Mutating a minibinder against a MOSC domain protein

The surface covered by this binder was a patch of β-strands on a MOSC domain-containing protein from Dermatophilaceae, together with the C-terminal segment and a basic loop. It offered backbone for strand pairing and an exposed phenylalanine, with charged side chains around the rim. Every structure and outcome here came from prediction, not experiment.

Target sequence: MSEQAQGPVVVTVAIYPTKGEAGQTLDAADIEAQGLAGDRRKKRPVHLVGAGETPETTRANLFLDLTDDQLGALLEHTVRVGDAALFISERPTGCPGVYAVVAESGRVAVGDHLTILPGSPA

Starting binder, 63 residues: DDNKNYEYKYAVHEFEPGRYIVLVVRKNKKIPDSAPEVAFLFKNIKSKKDAELLVKILKKLLQ

The two are predicted to dock like this:
């Protein structure tokens, strides 16, 4: 594990402004309390997926270079991605990845790393 | 009343040195497939002890 101080990397950032229509990949996005700027409003504001997914296979927001199992191991942790913090809140029932709520607003970019914030769920 | 319909999760995180976040996430357990939501978010707490005290107070208030 050569770069143990660095976490998984964000490979793709995507938004889907209109339900049912093709999304847009972005170099960077602002993550706000209700989700990524420009994304349609959703009850689950941020959807993260691991390796093997694309915006065409799963309409997720953050695509990371880790396995789905590794991503699922982040449940109930808060992660830092770029300048944002995301609480990993649940597994979707019909698609891969995890949903998150926003704990700290901030900008996320392709190439940013995901790290687990120190602390514990109570 | 409202609190018995919800499951609450409490977290204390150090976002950066000397800055603690208290996060409370709730989910309506009476509604299948309900989305979790942020119930409380406090972002500029200077000590872990103060953050943990805040969590203790919130647990008493909500449960």
């Amino acid at each position: 594990m050569s770069e143990q101080a660095q976490g998984p990397v964000v490979v793709t950032v995507a938004i889907y402004p209109t339900k049912g229509e093709a999304g847009q990949t972005l170099d960077a996005a602002d993550i706000e309390a209700q989700g990524l700027a420009g994304d349609r409003r959703k009850k689950r504001p941020v959807h993260l997926v691991g390796a093997g997914e694309t915006p065409e296979t799963t309409r997720a927001n953050l695509f990371l270079d880790l396995t789905d199992d590794q991503l699922g191991a982040l449940l109930e942790h808060t992660v830092r991605v770029g300048d944002a913090a995301l609480f990993i809140s649940e597994r979707p029932t019909g698609c891969p990845g995890v949903y998150a709520v926003v704990a700290e607003s901030g900008r996320v970019a392709v190439g940013d790393h995901l790290t687990i914030l120190p602390g514990s769920p109570a | 009343d409202d609190n018995k319909n919800y499951e609450y999760k409490y977290a204390v995180h150090e976002f950066e040195p000397g800055r603690y976040i208290v996060l409370v996430v709730r989910k309506n357990k009476k509604i299948p497939d309900s989305a979790p939501e942020v119930a409380f978010l406090f972002k500029n707490i200077k000590s872990k002890k103060d953050a943990e005290l805040l969590v203790k107070i919130l647990k008493k208030l909500l449960q």

The binder's first strand paired with the target's C-terminus, the backbones of Y10, V12 and E14 hydrogen-bonding to target A122, S120 and P118. Its second and third strands lay over target F87, V101 and A103, and the loop between them reached target K43 and R44. Each step mutated the reference, meaning the best binder so far, initially this one.

The first step was L23E/D33N/A35V. L23, on the second strand, rested on target F87; in the loop, D33 formed a salt bridge with target R44, and A35 touched target K43 and R44. When these mutations were modeled, the complex was destabilized, and they were dropped. No reliable pose emerged, but a carboxylate against an aromatic ring and a lost ion pair were both plausible costs.

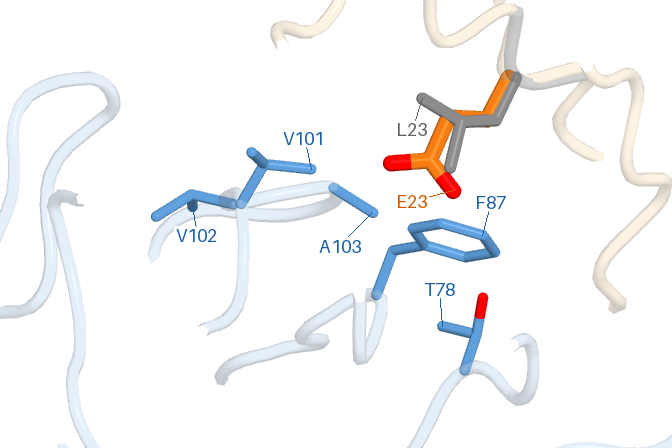
L23E laid onto the reference pose near target F87, V101 and A103, with the old side chain gray, the new one orange and target residues blue. Here and below, any dashes link polar atoms that lie close in one sampled model; the text follows the consensus of the predictions, so the two can differ.

Next came F15Y/L23H/K43H. F15, on the first strand, contacted target R80, A85, E104 and L117, L23 met target F87, and the binder's own K43 paired with target E104. Compared with the reference, the set was predicted to reduce affinity sharply. The binder could not be placed with confidence; added polarity at hydrophobic contacts or loss of the salt bridge may have contributed.

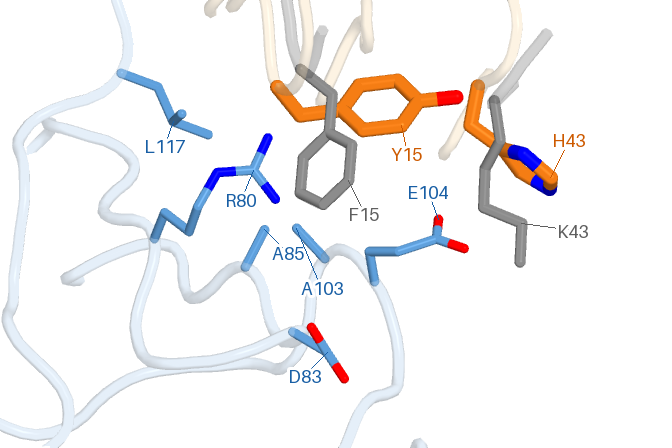
F15Y and K43H near target R80, A85, E104 and L117.

H13A/F15L changed that same phenylalanine along with H13, which hydrogen-bonded to target T78 and lay against T78 and L117. Grafting the pair onto the reference greatly improved its predicted grip, and this became the new reference. A13 still touched T78, while L15 met target E104 and made a backbone hydrogen bond to target R80. Binder Y10, A11 and E14 gained packing against target A122, F87 and P118, respectively, though L41 eased off target A103. Smaller side chains probably let the strand sit closer, but neither mutation could be credited alone.

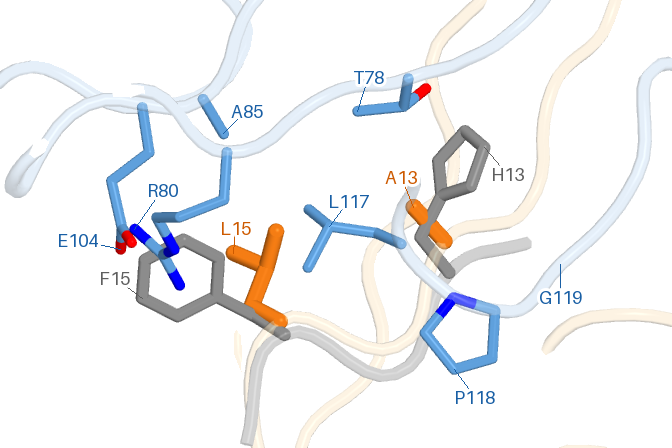
H13A and F15L near target T78, R80, E104 and L117.

A11L/A35Y enlarged two alanines, A11 over target F87 and A35 against target K43 and R44. In the model, the complex was strongly destabilized. L11 reached target P121 and Y35 hydrogen-bonded to R44, but binder D33 lost its backbone bond to R44, Y10 its packing against target A122, and K27 a salt bridge with target E90. The added bulk seemed to make local contacts by displacing others.

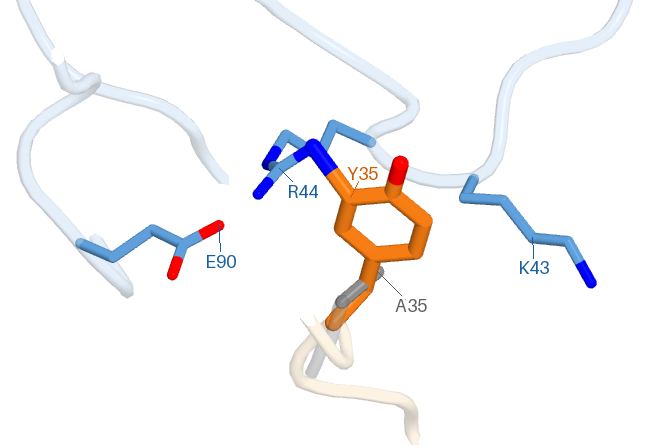
A35Y beside target K43, R44 and E90.

A11F/V12Q/A35Y replaced the same alanines and also V12, whose backbone paired with target S120. Relative to the reference, predicted affinity fell steeply. Q12 kept the pairing, Y35 stayed against the basic loop, and F11 spread over target E76, F87 and P121. However, binder K9 and E14 lost packing against target E76 and P118, suggesting a less snugly seated strand.

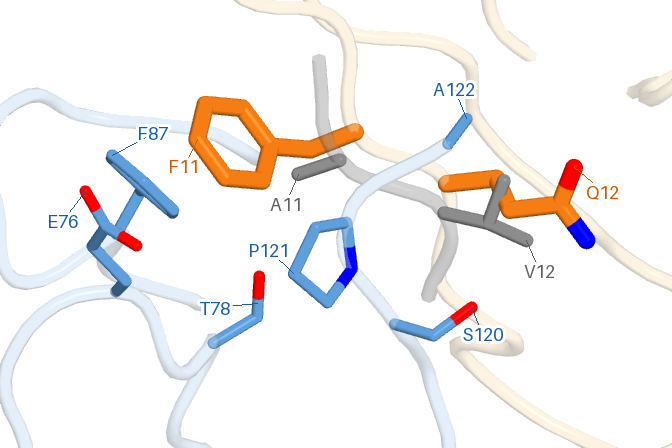
A11F and V12Q near target E76, F87, S120 and P121.

V25F/A35Y combined the loop tyrosine with a change at V25, a second-strand neighbor of target F87. Adding the pair to the reference loosened its computed grip considerably. F25 gained target V101, and Y35 shifted to target R44, E90 and Y99, while binder D33's backbone bond and K27's salt bridge disappeared. Crowding was again a reasonable explanation, although the tyrosine had not been tested alone.

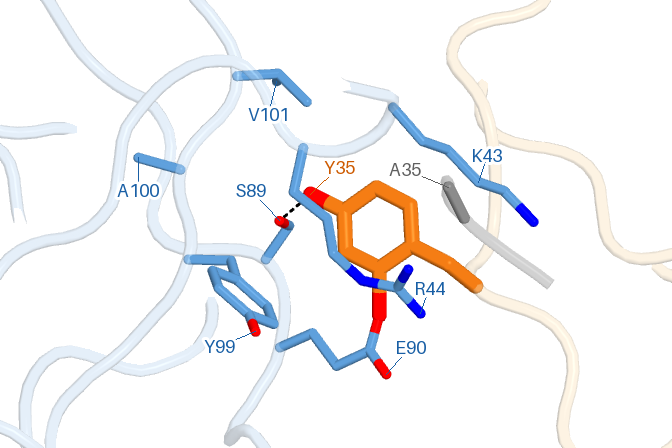
A35Y among target K43, R44, E90 and Y99.

In A11S/E14Y/R19E, the outgoing A11 touched target F87, E14 lay along target P118, and R19, on the second strand, paired with target E104 while sitting near target R80. When the set was modeled, the complex was markedly destabilized. Y14 kept the P118 contacts, but S11 only grazed F87, and E19 put a negative charge beside E104. Weaker packing and repulsion were the likely penalties.

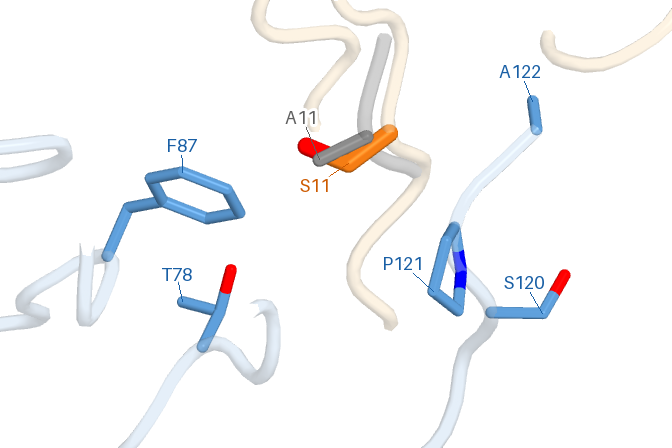
A11S near target T78, F87 and P121.

A11S/A13H altered the first-strand alanines facing target F87 and T78. Against the reference, the pair was predicted to lower affinity greatly. H13 recovered its hydrogen bond to T78, yet S11 came away from F87 and binder E14 lost packing against target P118. That hydrogen bond apparently could not compensate for a poorer fit along the strand.

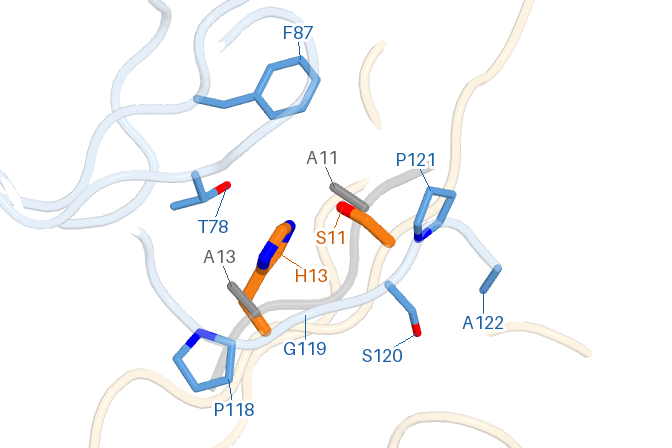
A13H and A11S near target T78, F87 and P118.

L15K/V25M/P36D involved L15 at target R80 and E104, V25 at target F87, and the loop residue P36 against target S89 and E90. Grafted onto the reference, these mutations severely weakened its predicted grip. The pose was too uncertain to read contacts from. Lysine near R80 and aspartate near E90 might have been repelled, and removing the proline might have relaxed the loop.

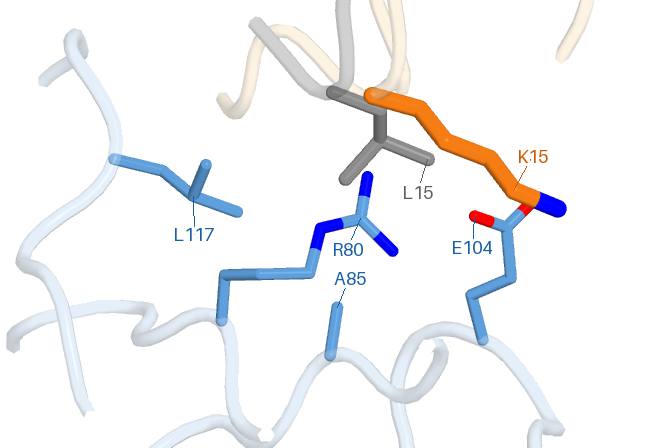
L15K laid onto the reference pose near target R80, A85, E104 and L117.

A11S/E14A/S34Q revisited the contacts with target F87 and P118 and added S34, whose backbone hydrogen-bonded to target R44. The modeled complex was destabilized. S11 and A14 held their contacts, but Q34 merely brushed R44, and target V101 traded binder V38 for V25. The lost loop bond may have mattered, though the contacts did not single out a cause.

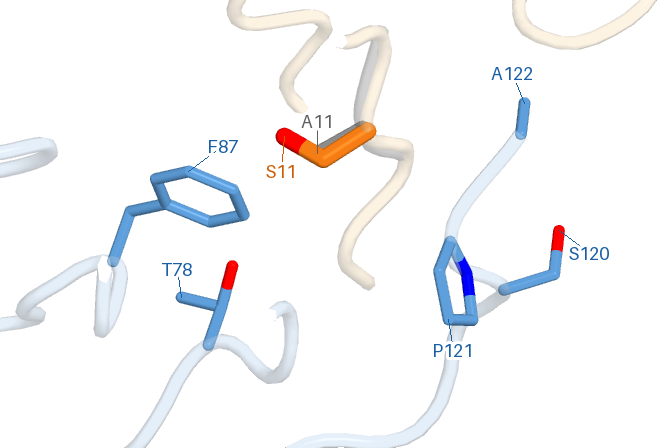
A11S with target T78, F87 and S120 to A122.

Y10F/Y20W/L41I touched all three strands. Y10 paired with and leaned on target A122, Y20 had no consistent partner, and L41 skimmed target A103. Compared with the reference, the set was predicted to enhance affinity, and it was carried forward with H13A/F15L as the new reference. F10 kept only the backbone bond, I41 remained marginal, and binder K27 lost its salt bridge. W20 now lay against target P118, and binder L23 reached A103. An indole against a proline ring is favorable and was an attractive explanation, though the step did not isolate it.

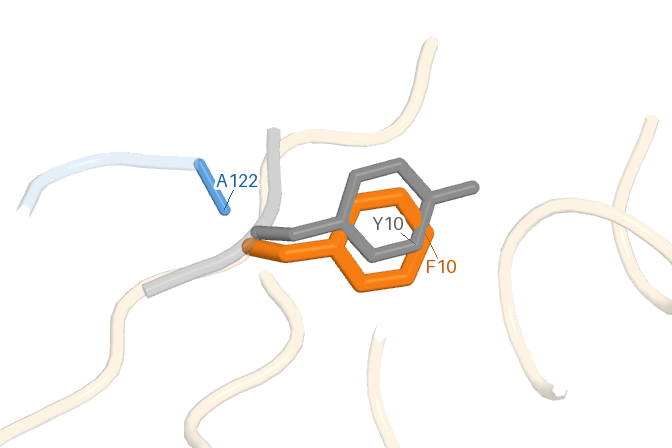
Y10F beside target A122.

F10Y/D33G/L53A restored the tyrosine beside target A122, removed the aspartate paired with target R44, and shortened a helix residue with no regular target contact. When this was modeled, the complex was essentially unaffected, and the reference stood. Y10 regained its packing, G33 kept the backbone bond to R44, and A53 stayed clear of the target. The salt bridge therefore looked dispensable here.

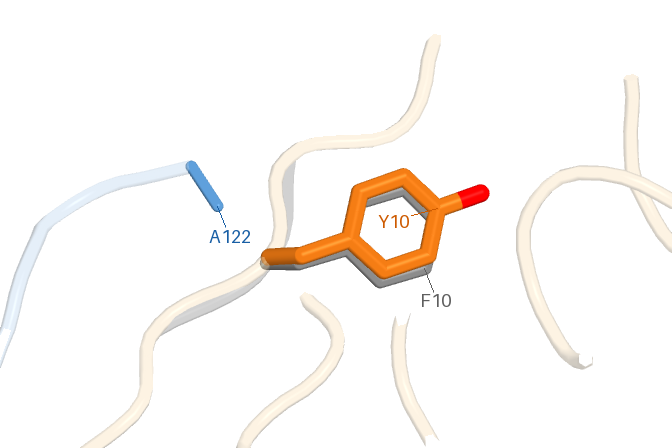
F10Y beside target A122.

R19N/V25W changed the second-strand residues that paired with target E104 and touched target F87. Predicted affinity was lower than for the reference. N19 found no lasting partner and W25 stayed on F87. Despite gains elsewhere, binder L23 and P36 lost target A103 and S89. Either the missing ion pair or displacement by the large ring could have been responsible.

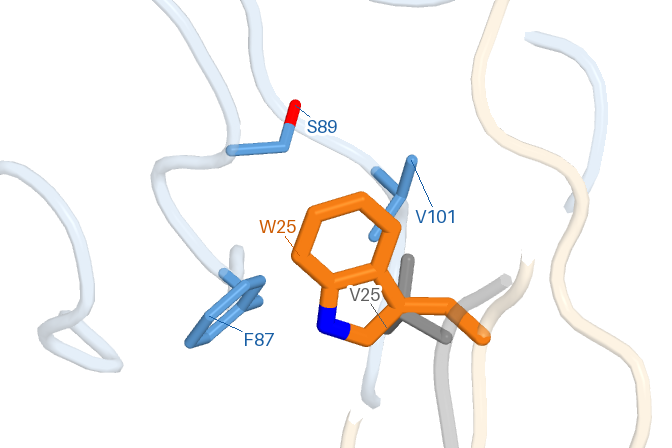
V25W near target F87, S89 and V101.

D1S/E14K/V25L involved D1, which had no stable target contact, E14 along target P118, and V25 on target F87. Grafting them on left the predicted grip about the same, so the reference was kept. S1 remained free, K14 preserved the P118 contacts, and L25 added target V101, while binder L23, S34 and P36 each gave up a contact. Charge reversal at 14 was perhaps tolerated because the hydrogen bonding there used the backbone.

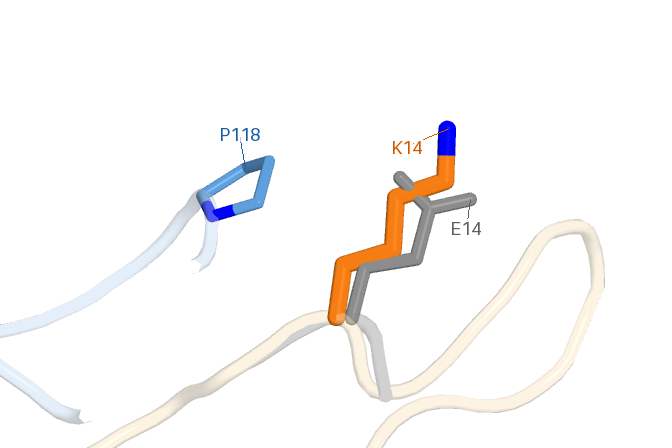
E14K beside target P118.

E14D/W20D/D33E changed both residues resting against target P118 and lengthened the acid paired with target R44. On modeling, the complex was heavily destabilized, with no dependable pose. Replacing the indole with a charge probably removed useful cover from the proline, and aspartate, a poor strand former, may have weakened the sheet.

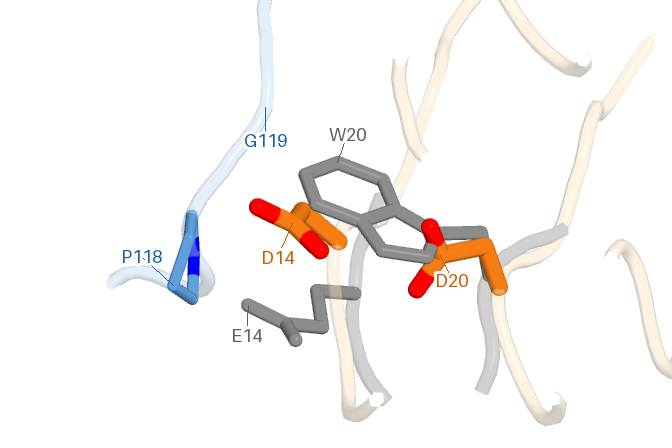
E14D and W20D laid onto the reference pose near target P118 and G119.

E14H/K59N altered E14, on target P118, and the helix residue K59, which had no persistent target contact in this reference. The pair was predicted to reduce affinity substantially. The binder's position became uncertain, and the earlier contacts did not explain why, given that lysine had been tolerated at 14.

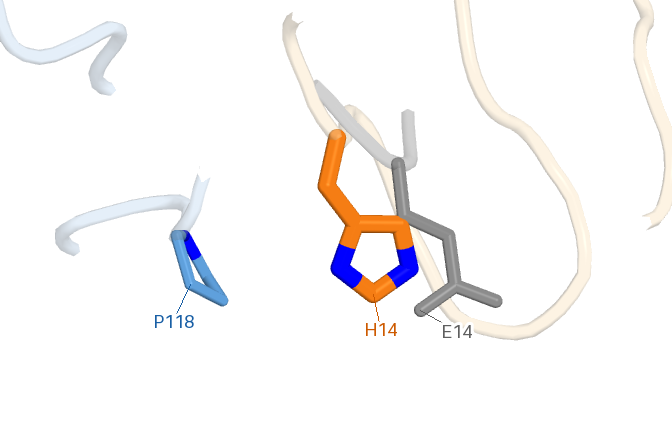
E14H beside target P118.

A11G/R19P/L23K replaced A11 on target F87, R19 at target E104, and L23 across target F87 and A103. Placing these on the reference greatly loosened its computed grip. No trustworthy pose remained. The set presumably stripped hydrophobic cover from F87 and removed an ion pair, and both glycine and proline tend to destabilize strands.

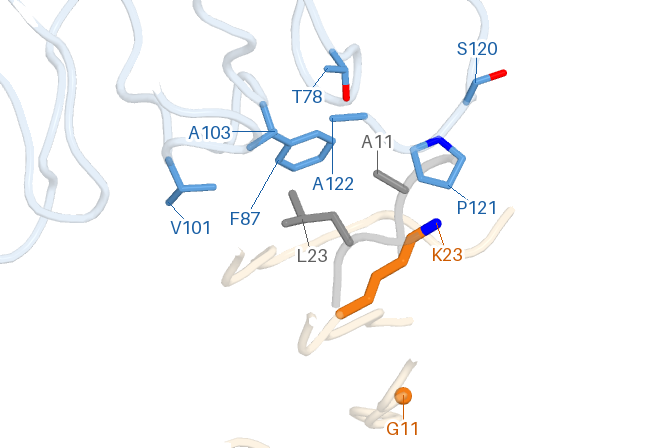
L23K and A11G near target T78, F87, V101 and A103.

A13H/L15T changed A13, on target T78, and L15, at target R80 and E104. When the pair was modeled, the complex was strongly destabilized. H13 touched T78 without a hydrogen bond, and T15 kept the leucine's contacts. The binder's helix gained contact with target A122, but E14 lost packing against target P118 and R19 its salt bridge. As in the earlier return to histidine, extra bulk at 13 may have shifted the strand.

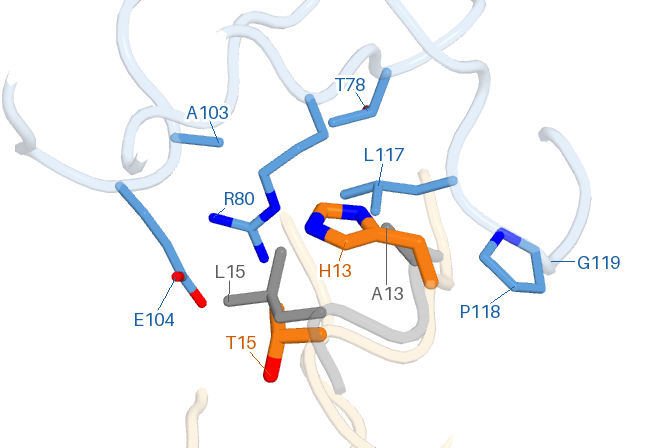
A13H and L15T near target T78, R80, E104 and P118.

The best design overall carried Y10F/H13A/F15L/Y20W/L41I. It was predicted to bind far better than the start, with a confidently modeled interface.

Final sequence: DDNKNYEYKFAVAELEPGRWIVLVVRKNKKIPDSAPEVAFIFKNIKSKKDAELLVKILKKLLQ

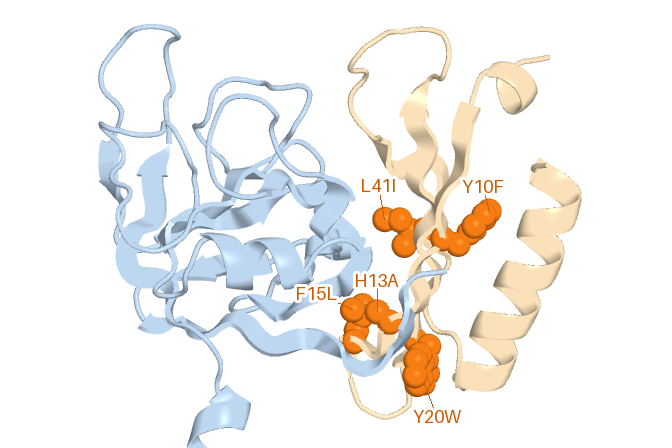
The whole final complex, with the target pale blue, the binder pale orange and side chains that differ from the start as orange spheres.

The predictions favored a binder whose first strand lay close along the target's C-terminus, paired through the backbone at positions 10, 12 and 14. They favored alanine at 11 and 13, facing target F87 and T78, and leucine at 15, while phenylalanine or tyrosine served at 10. On the second strand they favored arginine at 19 for target E104, tryptophan at 20 for target P118, and moderate aliphatic side chains over F87: leucine at 23 and valine or leucine at 25. Binder S34, A35 and P36 fitted the rim from target R44 to E90, and V38 covered target V101, while the charge at 33 seemed optional.

Designs fared worse in prediction with anything but alanine at 11, histidine at 13, polar or charged residues at 23, aromatic rings at 25, larger residues at 35, or acids at 19 and 20. Since mutations always came in groups, these preferences remained inferences. Broadly, the predictions favored a closely seated sheet over extra contacts made by bulky side chains beneath it.